# Side-chain changes in a nanobody directed at a MoaD/ThiS family protein

The target was a MoaD/ThiS family protein from Burkholderia. Its site comprised a strand surface bearing aromatic side chains, the adjoining loops and the C-terminal tail.

Target sequence: MAHLFFAASIQRHIETPEREIDARSVGEAFDTVFGEHPRLRGYILDDQGALRKHLSVFIDGQPIRDRQHLSDELGDASRVYVVQALTGG

Starting nanobody: QVQLVESGGGLVQAGGSLRLSCAASGYTSGILATGWFRQAPGKEREGVAAMYAANGEPLYADSVKGRFTISRDKGKNTVYLQMDSLKPEDTATYYCAALRITSSDSAVYHWGQGTQVTVSS

Predicted structure:
């Protein structure tokens, strides 16, 4: 089960789950959470389904590689952190 | 717990250069990335450049690509921002920031006090 965390700055704007998720990719994990927290989708993703520019995502200390399709793979012990973006671009 | 101290700001003519330094001290375990944000009067704070701790990969805002270079020293406790070809629109307070994962799995930003960069035309 992957473990999903949201930075406090994001939690100030919208209720976010901290939970274990059975998912094989970042996108799959987000879809599970959006099913439970529908308002979170628009905050996290743009209209094209890409990660919004004000956010960054890390898996086990590594930034994700695919902000457009969120195809980065997750394993059973993966720790996924959603945080404020490091740069504007 | 983590303390960030910026230095190197100042007044410079357009086209000139400055080098900012950010020294991290205290509890530095769990840092994912260190970088630079800036804020001009009346504007929102924006990310300028960052470096991932795991692989040393740099990131740049589009507005500074090709002019600014982020680097770090051996030991990874100091990051630098080399700012070349400076423009008046680069005038801002520059803040060092570190993204760290705490022992309770919280992702938090730590901020320096800021250093002023002023670029005169």
């Amino acid at each position: 089960m992957a473990h999903l965390f949201f930075a406090a700055s994001i939690q100030r704007h919208i209720e976010t789950p901290e939970r274990e998720i059975d998912a094989r990719s970042v996108g799959e994990a987000f879809d599970t959470v959006f099913g439970e927290h529908p308002r979170l989708r628009g905050y996290i993703l743009d209209d094209q389904g890409a990660l919004r520019k004000h956010l960054s995502v890390f898996i086990d200390g590594q930034p994700i590689r695919d902000r457009q399709h969120l195809s980065d793979e997750l394993g059973d012990a993966s720790r996924v952190y959603v945080v404020q973006a490091l740069t504007g671009g | 717990q983590v303390q960030l101290v910026e230095s190197g700001g100042g007044l410079v003519q357009a086209g000139g250069s400055l080098r900012l330094s950010c020294a991290a001290s205290g509890y530095t375990s769990g840092i994912l990335a260190t970088g630079w944000f800036r804020q001009a009067p009346g504007k929102e704070r924006e990310g300028v450049a960052a470096m991932y701790a795991a692989n040393g990969e740099p990131l740049y805002a589009d507005s500074v690509k090709g002019r600014f270079t982020i680097s770090r020293d051996k030991g990874k406790n100091t990051v630098y921002l080399q700012m070349d070809s400076l423009k008046p629109e680069d005038t801002a307070t520059y803040y060092c920031a570190a993204l760290r994962i705490t022992s309770s799995d919280s992702a938090v930003y730590h901020w320096g006090q800021g250093t002023q960069v002023t670029v005169s035309s």

All structures and effects on binding were computed rather than measured. Numbering is sequential along each chain and follows no antibody scheme. Each design was made from, and compared with, the best so far, called the reference.

## 1. Positions 32 and 99

Phenylalanine in place of the binder's Leu32, with aspartate in place of Leu99, was predicted to impair binding severely. Both leucines had rested on target Phe58, with Leu32 also meeting Gly61 and Leu99 meeting Val83. The variant could not be placed reliably, perhaps because a charge suited this nonpolar patch poorly.

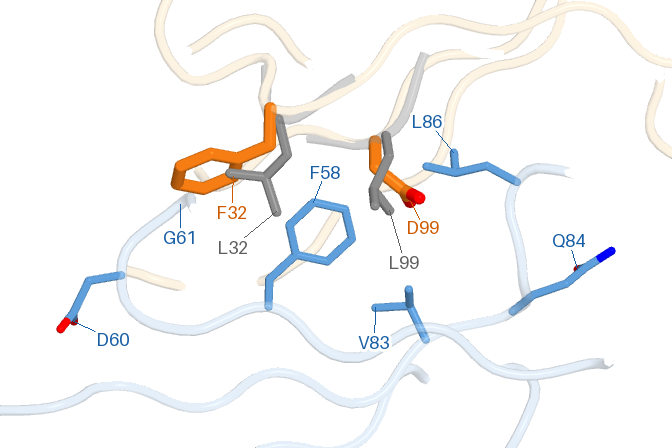
Aspartate in place of Leu99 and phenylalanine in place of Leu32, overlaid on the reference pose near target Phe58 and Val83, with old side chains gray, new ones orange and target residues blue. These views use one predicted model apiece and draw its polar contacts as dashes; the discussion ignores those that don't recur across predictions.

## 2. Positions 99 and 105

Phenylalanine in place of Leu99 and tryptophan in place of Asp105 made modelled binding far worse. Asp105 had touched target Phe5, formed a salt bridge with Arg79 and hydrogen-bonded to Tyr81. No dependable complex emerged, and either larger ring may have crowded CDR3.

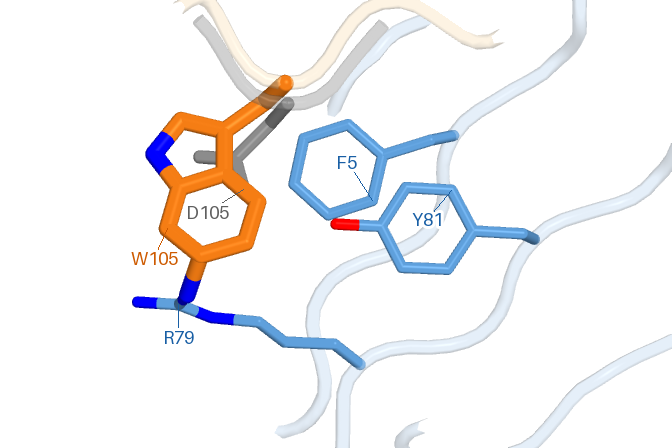
Tryptophan in place of Asp105, beside target Phe5, Arg79 and Tyr81.

## 3. Position 54

With tyrosine in place of Ala54, predicted binding was enhanced. The CDR2 alanine had only grazed target Gly61 and Gln62, whereas the ring lay against Gln62 and Pro63, probably covering loop surface beyond a methyl group's reach. This design became the reference.

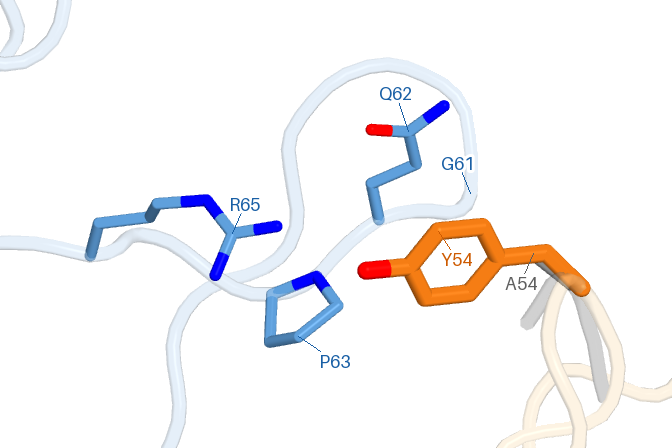
Tyrosine in place of Ala54, beside target Gln62 and Pro63.

## 4. Positions 99 and 109

With glycine in place of Leu99 and threonine in place of Tyr109, computed affinity fell sharply. Leu99 had contacted target Phe58, Val83 and Leu86, while Tyr109 had lain against Gln84 and Leu86 and hydrogen-bonded to the backbone of Gln84 and Ala85. The shorter residues presumably left too little contact surface, and no reliable pose was found.

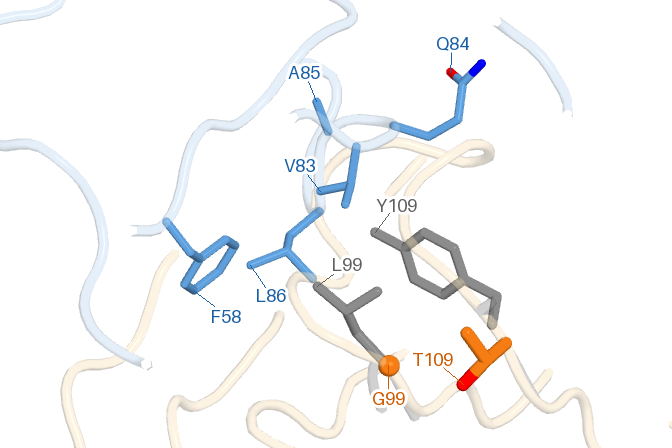
Threonine in place of Tyr109 and glycine in place of Leu99, overlaid on the reference pose near target Phe58, Gln84 and Leu86.

## 5. Position 99

Serine in place of Leu99 brought a large predicted impairment. This change alone left the binder's placement uncertain, suggesting that a small polar group could not replace leucine against target Phe58, Val83 and Leu86.

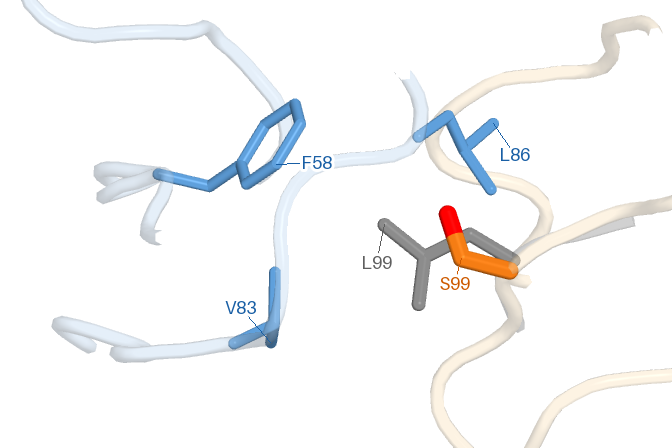
Serine in place of Leu99, beside target Phe58, Val83 and Leu86.

## 6. Position 107

Proline in place of Ala107 improved modelled binding. Alanine had scarcely reached target Ala7, Tyr81 and Val83, and proline settled against all of them. Its ring probably filled the space and may also have stiffened CDR3. The change was carried forward.

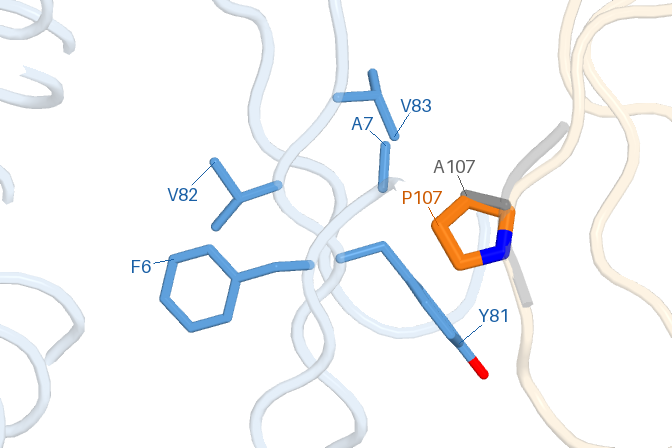
Proline in place of Ala107, beside target Ala7, Tyr81 and Val83.

## 7. Positions 52 and 107

With phenylalanine in place of Tyr52 and methionine in place of Pro107, expected binding was greatly reduced. Residue 52 kept its contacts with target Phe58, Pro63 and Leu86, and methionine added Phe5 and Phe6. However, the backbone hydrogen bond between binder Gly47 and target Gly88 disappeared, binder Leu59 moved from Leu86 to Thr87, and Tyr109 lost its packing against Gln84. Disturbance of the target's tail may have outweighed the local gain.

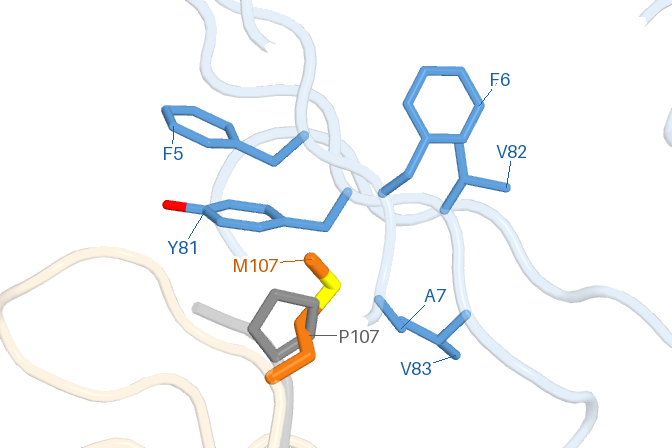
Methionine in place of Pro107, beside target Phe5, Phe6 and Tyr81.

## 8. Positions 54 and 109

With leucine in place of Tyr54 and phenylalanine in place of Tyr109, predicted affinity went down. Leucine retained target Gln62 but missed Pro63, while phenylalanine kept its packing but lacked the hydroxyl that had bonded to the backbone of target Gln84. Either loss could have been responsible.

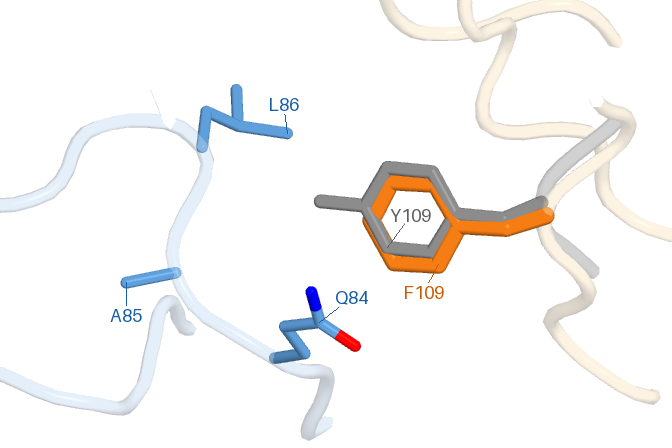
Phenylalanine in place of Tyr109, beside target Gln84 and Leu86.

## 9. Position 54

Alanine in place of Tyr54 was a predicted impairment. The reversion exchanged packing against target Gln62 and Pro63 for marginal contact with Gly61 and Gln62, supporting the value of the ring.

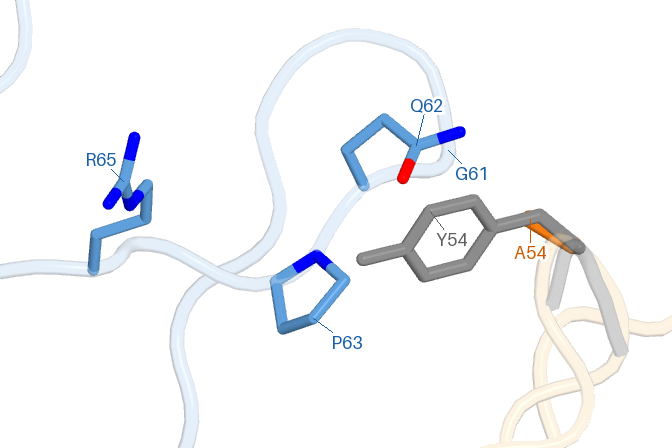
Alanine in place of Tyr54, beside target Gly61, Gln62 and Pro63.

## 10. Position 99

Phenylalanine in place of Leu99, now alone, made computed binding far worse. The ring met target Leu86 as well as Phe58 and Val83, but binder Gly47 lost its bond to Gly88, and binder Tyr109 its packing against Gln84. Hydrophobicity was apparently insufficient without leucine's size and shape.

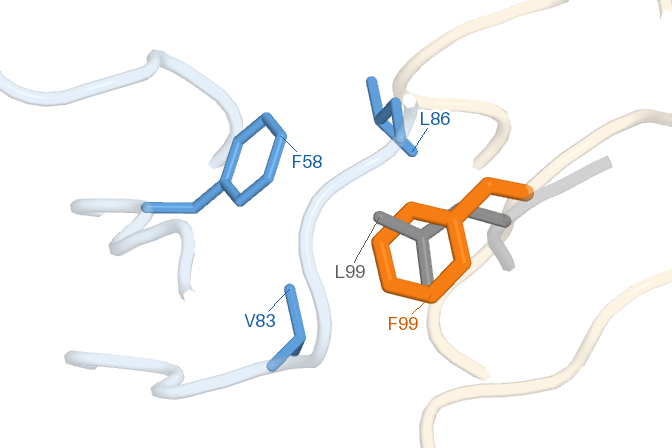
Phenylalanine in place of Leu99, beside target Phe58, Val83 and Leu86.

## 11. Positions 101 and 105

With valine in place of Ile101 and tyrosine in place of Asp105, modelled binding was enhanced. Valine preserved the contact with target Tyr81. Tyrosine gave up aspartate's salt bridge to target Arg79 and its contacts with Tyr81, but still lay against Phe5 and Arg79 and hydrogen-bonded to the latter. A broad ring may have suited these side chains better than a charge, although neither change was tested alone. Both entered the reference.

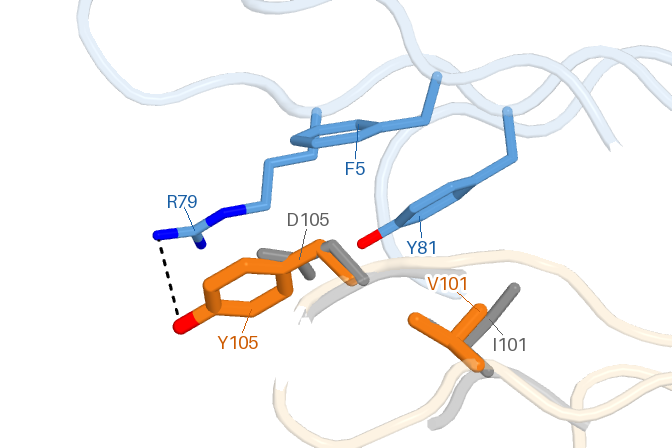
Tyrosine in place of Asp105 and valine in place of Ile101, beside target Phe5, Arg79 and Tyr81.

## 12. Positions 104 and 105

With tyrosine in place of Ser104 and threonine in place of Tyr105, expected affinity dropped steeply. Ser104 had only brushed target Phe5, and neither new residue held a stable contact. A ring one position earlier apparently could not recover the hold on target Phe5 and Arg79.

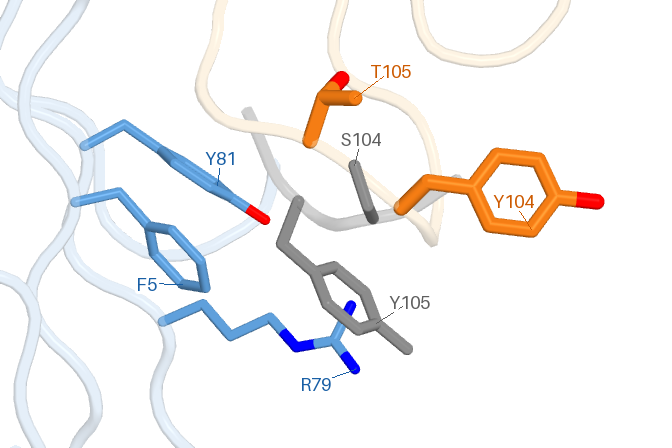
Threonine in place of Tyr105 and tyrosine in place of Ser104, with target Phe5 and Arg79.

## 13. Positions 33 and 54

Isoleucine in place of Ala33, with phenylalanine in place of Tyr54, gave a large computed impairment. Phenylalanine preserved the contacts with target Gln62 and Pro63, but residue 33 left target Leu86 for Phe58 and Ala85. The pose shifted: binder Tyr52 gained a hydrogen bond to target Ser56, but it and Leu59 released Leu86, and the bond to target Gly88 was lost. Crowding by isoleucine was a plausible but unproven cause.

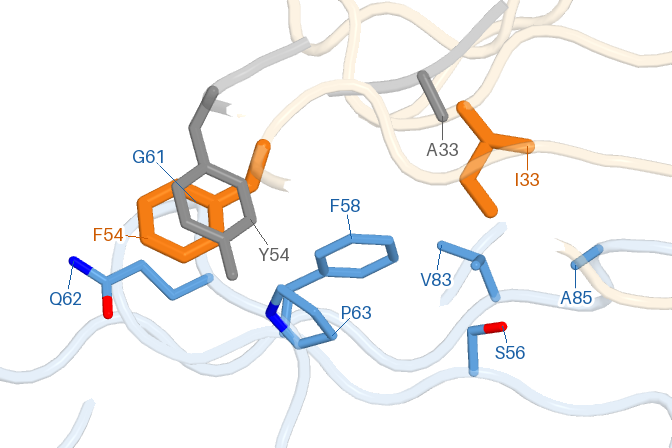
Phenylalanine in place of Tyr54 and isoleucine in place of Ala33, with target Phe58, Pro63 and Ala85.

## 14. Positions 52 and 105

Phenylalanine in place of Tyr52 and glycine in place of Tyr105 made predicted binding worse. Residue 52 again kept its partners, whereas glycine lost target Arg79 and only skimmed Phe5 and Tyr81. Binder Leu32 also parted from target Gly61. The contacts pointed toward the missing ring, without excluding an effect at 52.

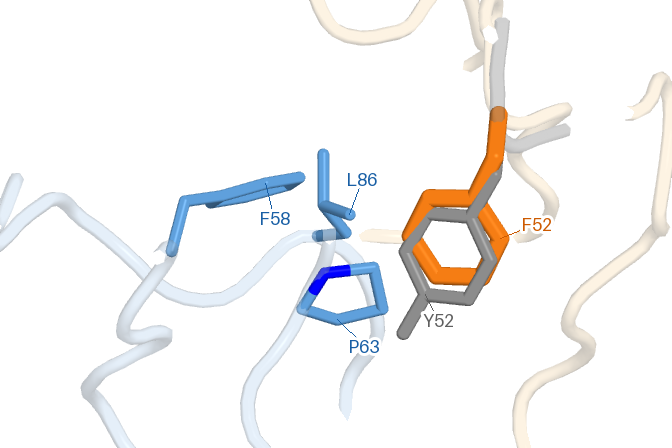
Phenylalanine in place of Tyr52, beside target Phe58, Pro63 and Leu86.

## 15. Positions 59 and 105

With serine in place of Leu59 and glycine in place of Tyr105, modelled binding was reduced. Serine traded packing against target Leu86 for a hydrogen bond to Thr87, and glycine again lost Arg79. Binder Tyr52 and Gly47 also released target Leu86 and Gly88, respectively, and the new bond seemingly did not compensate.

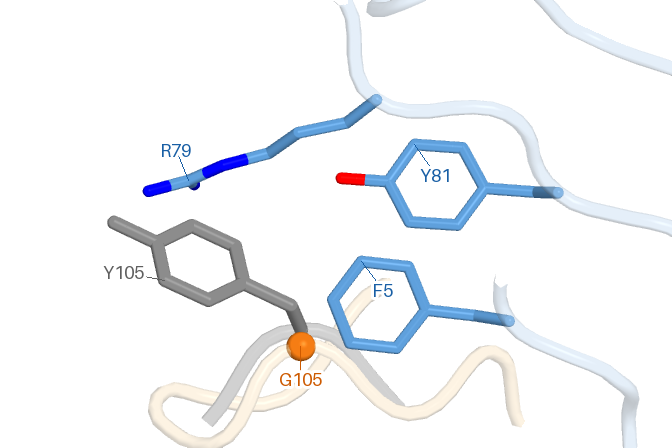
Glycine in place of Tyr105, with target Phe5, Arg79 and Tyr81.

## 16. Position 105

With valine in place of Tyr105, computed affinity fell sharply. Valine lost target Arg79 and hardly reached Phe5, although binder Ser106 gained hydrogen bonds to target Gln11 and the Phe6 backbone. This supported a role for the tyrosine itself, but the contacts did not explain why valine cost more than the glycine-containing pairs.

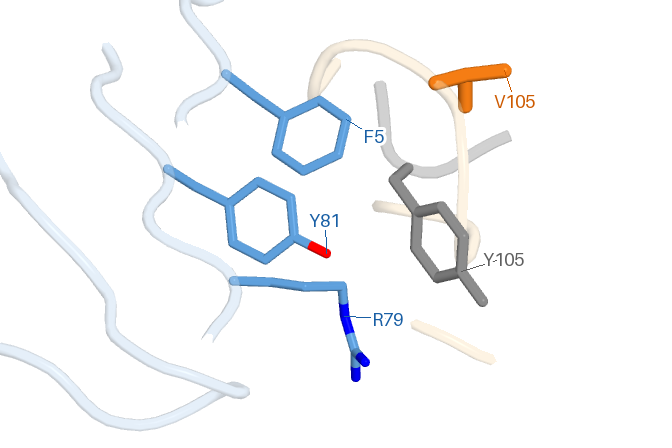
Valine in place of Tyr105, with target Phe5, Arg79 and Tyr81.

## The resulting design and the preferences of the site

Design 11 was the best overall and was predicted to bind far better than the starting nanobody. It carried Tyr54, Val101, Tyr105 and Pro107.

Final sequence: QVQLVESGGGLVQAGGSLRLSCAASGYTSGILATGWFRQAPGKEREGVAAMYAYNGEPLYADSVKGRFTISRDKGKNTVYLQMDSLKPEDTATYYCAALRVTSSYSPVYHWGQGTQVTVSS

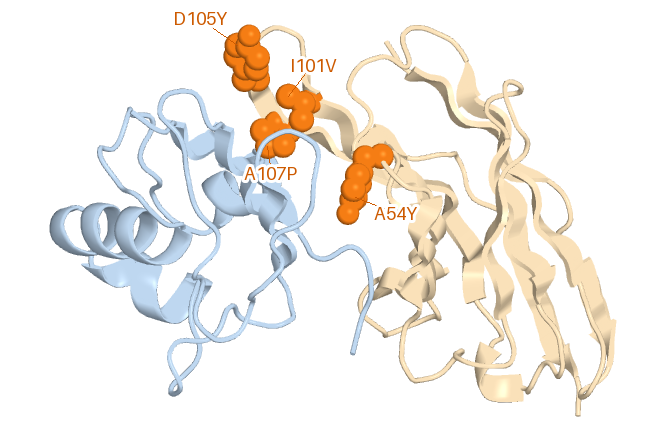
The final complex, with the target pale blue, the binder pale orange and the side chains that differ from the start as orange spheres.

The predictions favored leucine at binder position 99, against target Phe58 and Val83. Around it, they favored tyrosine at 54 over target Gln62 and Pro63, proline at 107 against Ala7, Tyr81 and Val83, and tyrosine at 105 against Phe5 and Arg79. Valine at 101 maintained contact with target Tyr81, although its own contribution remained unknown.

The preferred design also enclosed target Leu86 with binder Ala33, Phe37, Ala50, Tyr52, Leu59 and Tyr109, and held the target's backbone through hydrogen bonds from Gly47 and Tyr109. The predictions argued against small, polar or aromatic replacements at 99, short side chains at 54 and 105 and, less certainly, added bulk at 33 or 107. New local contacts brought no predicted benefit in designs that loosened the hold on the target's tail.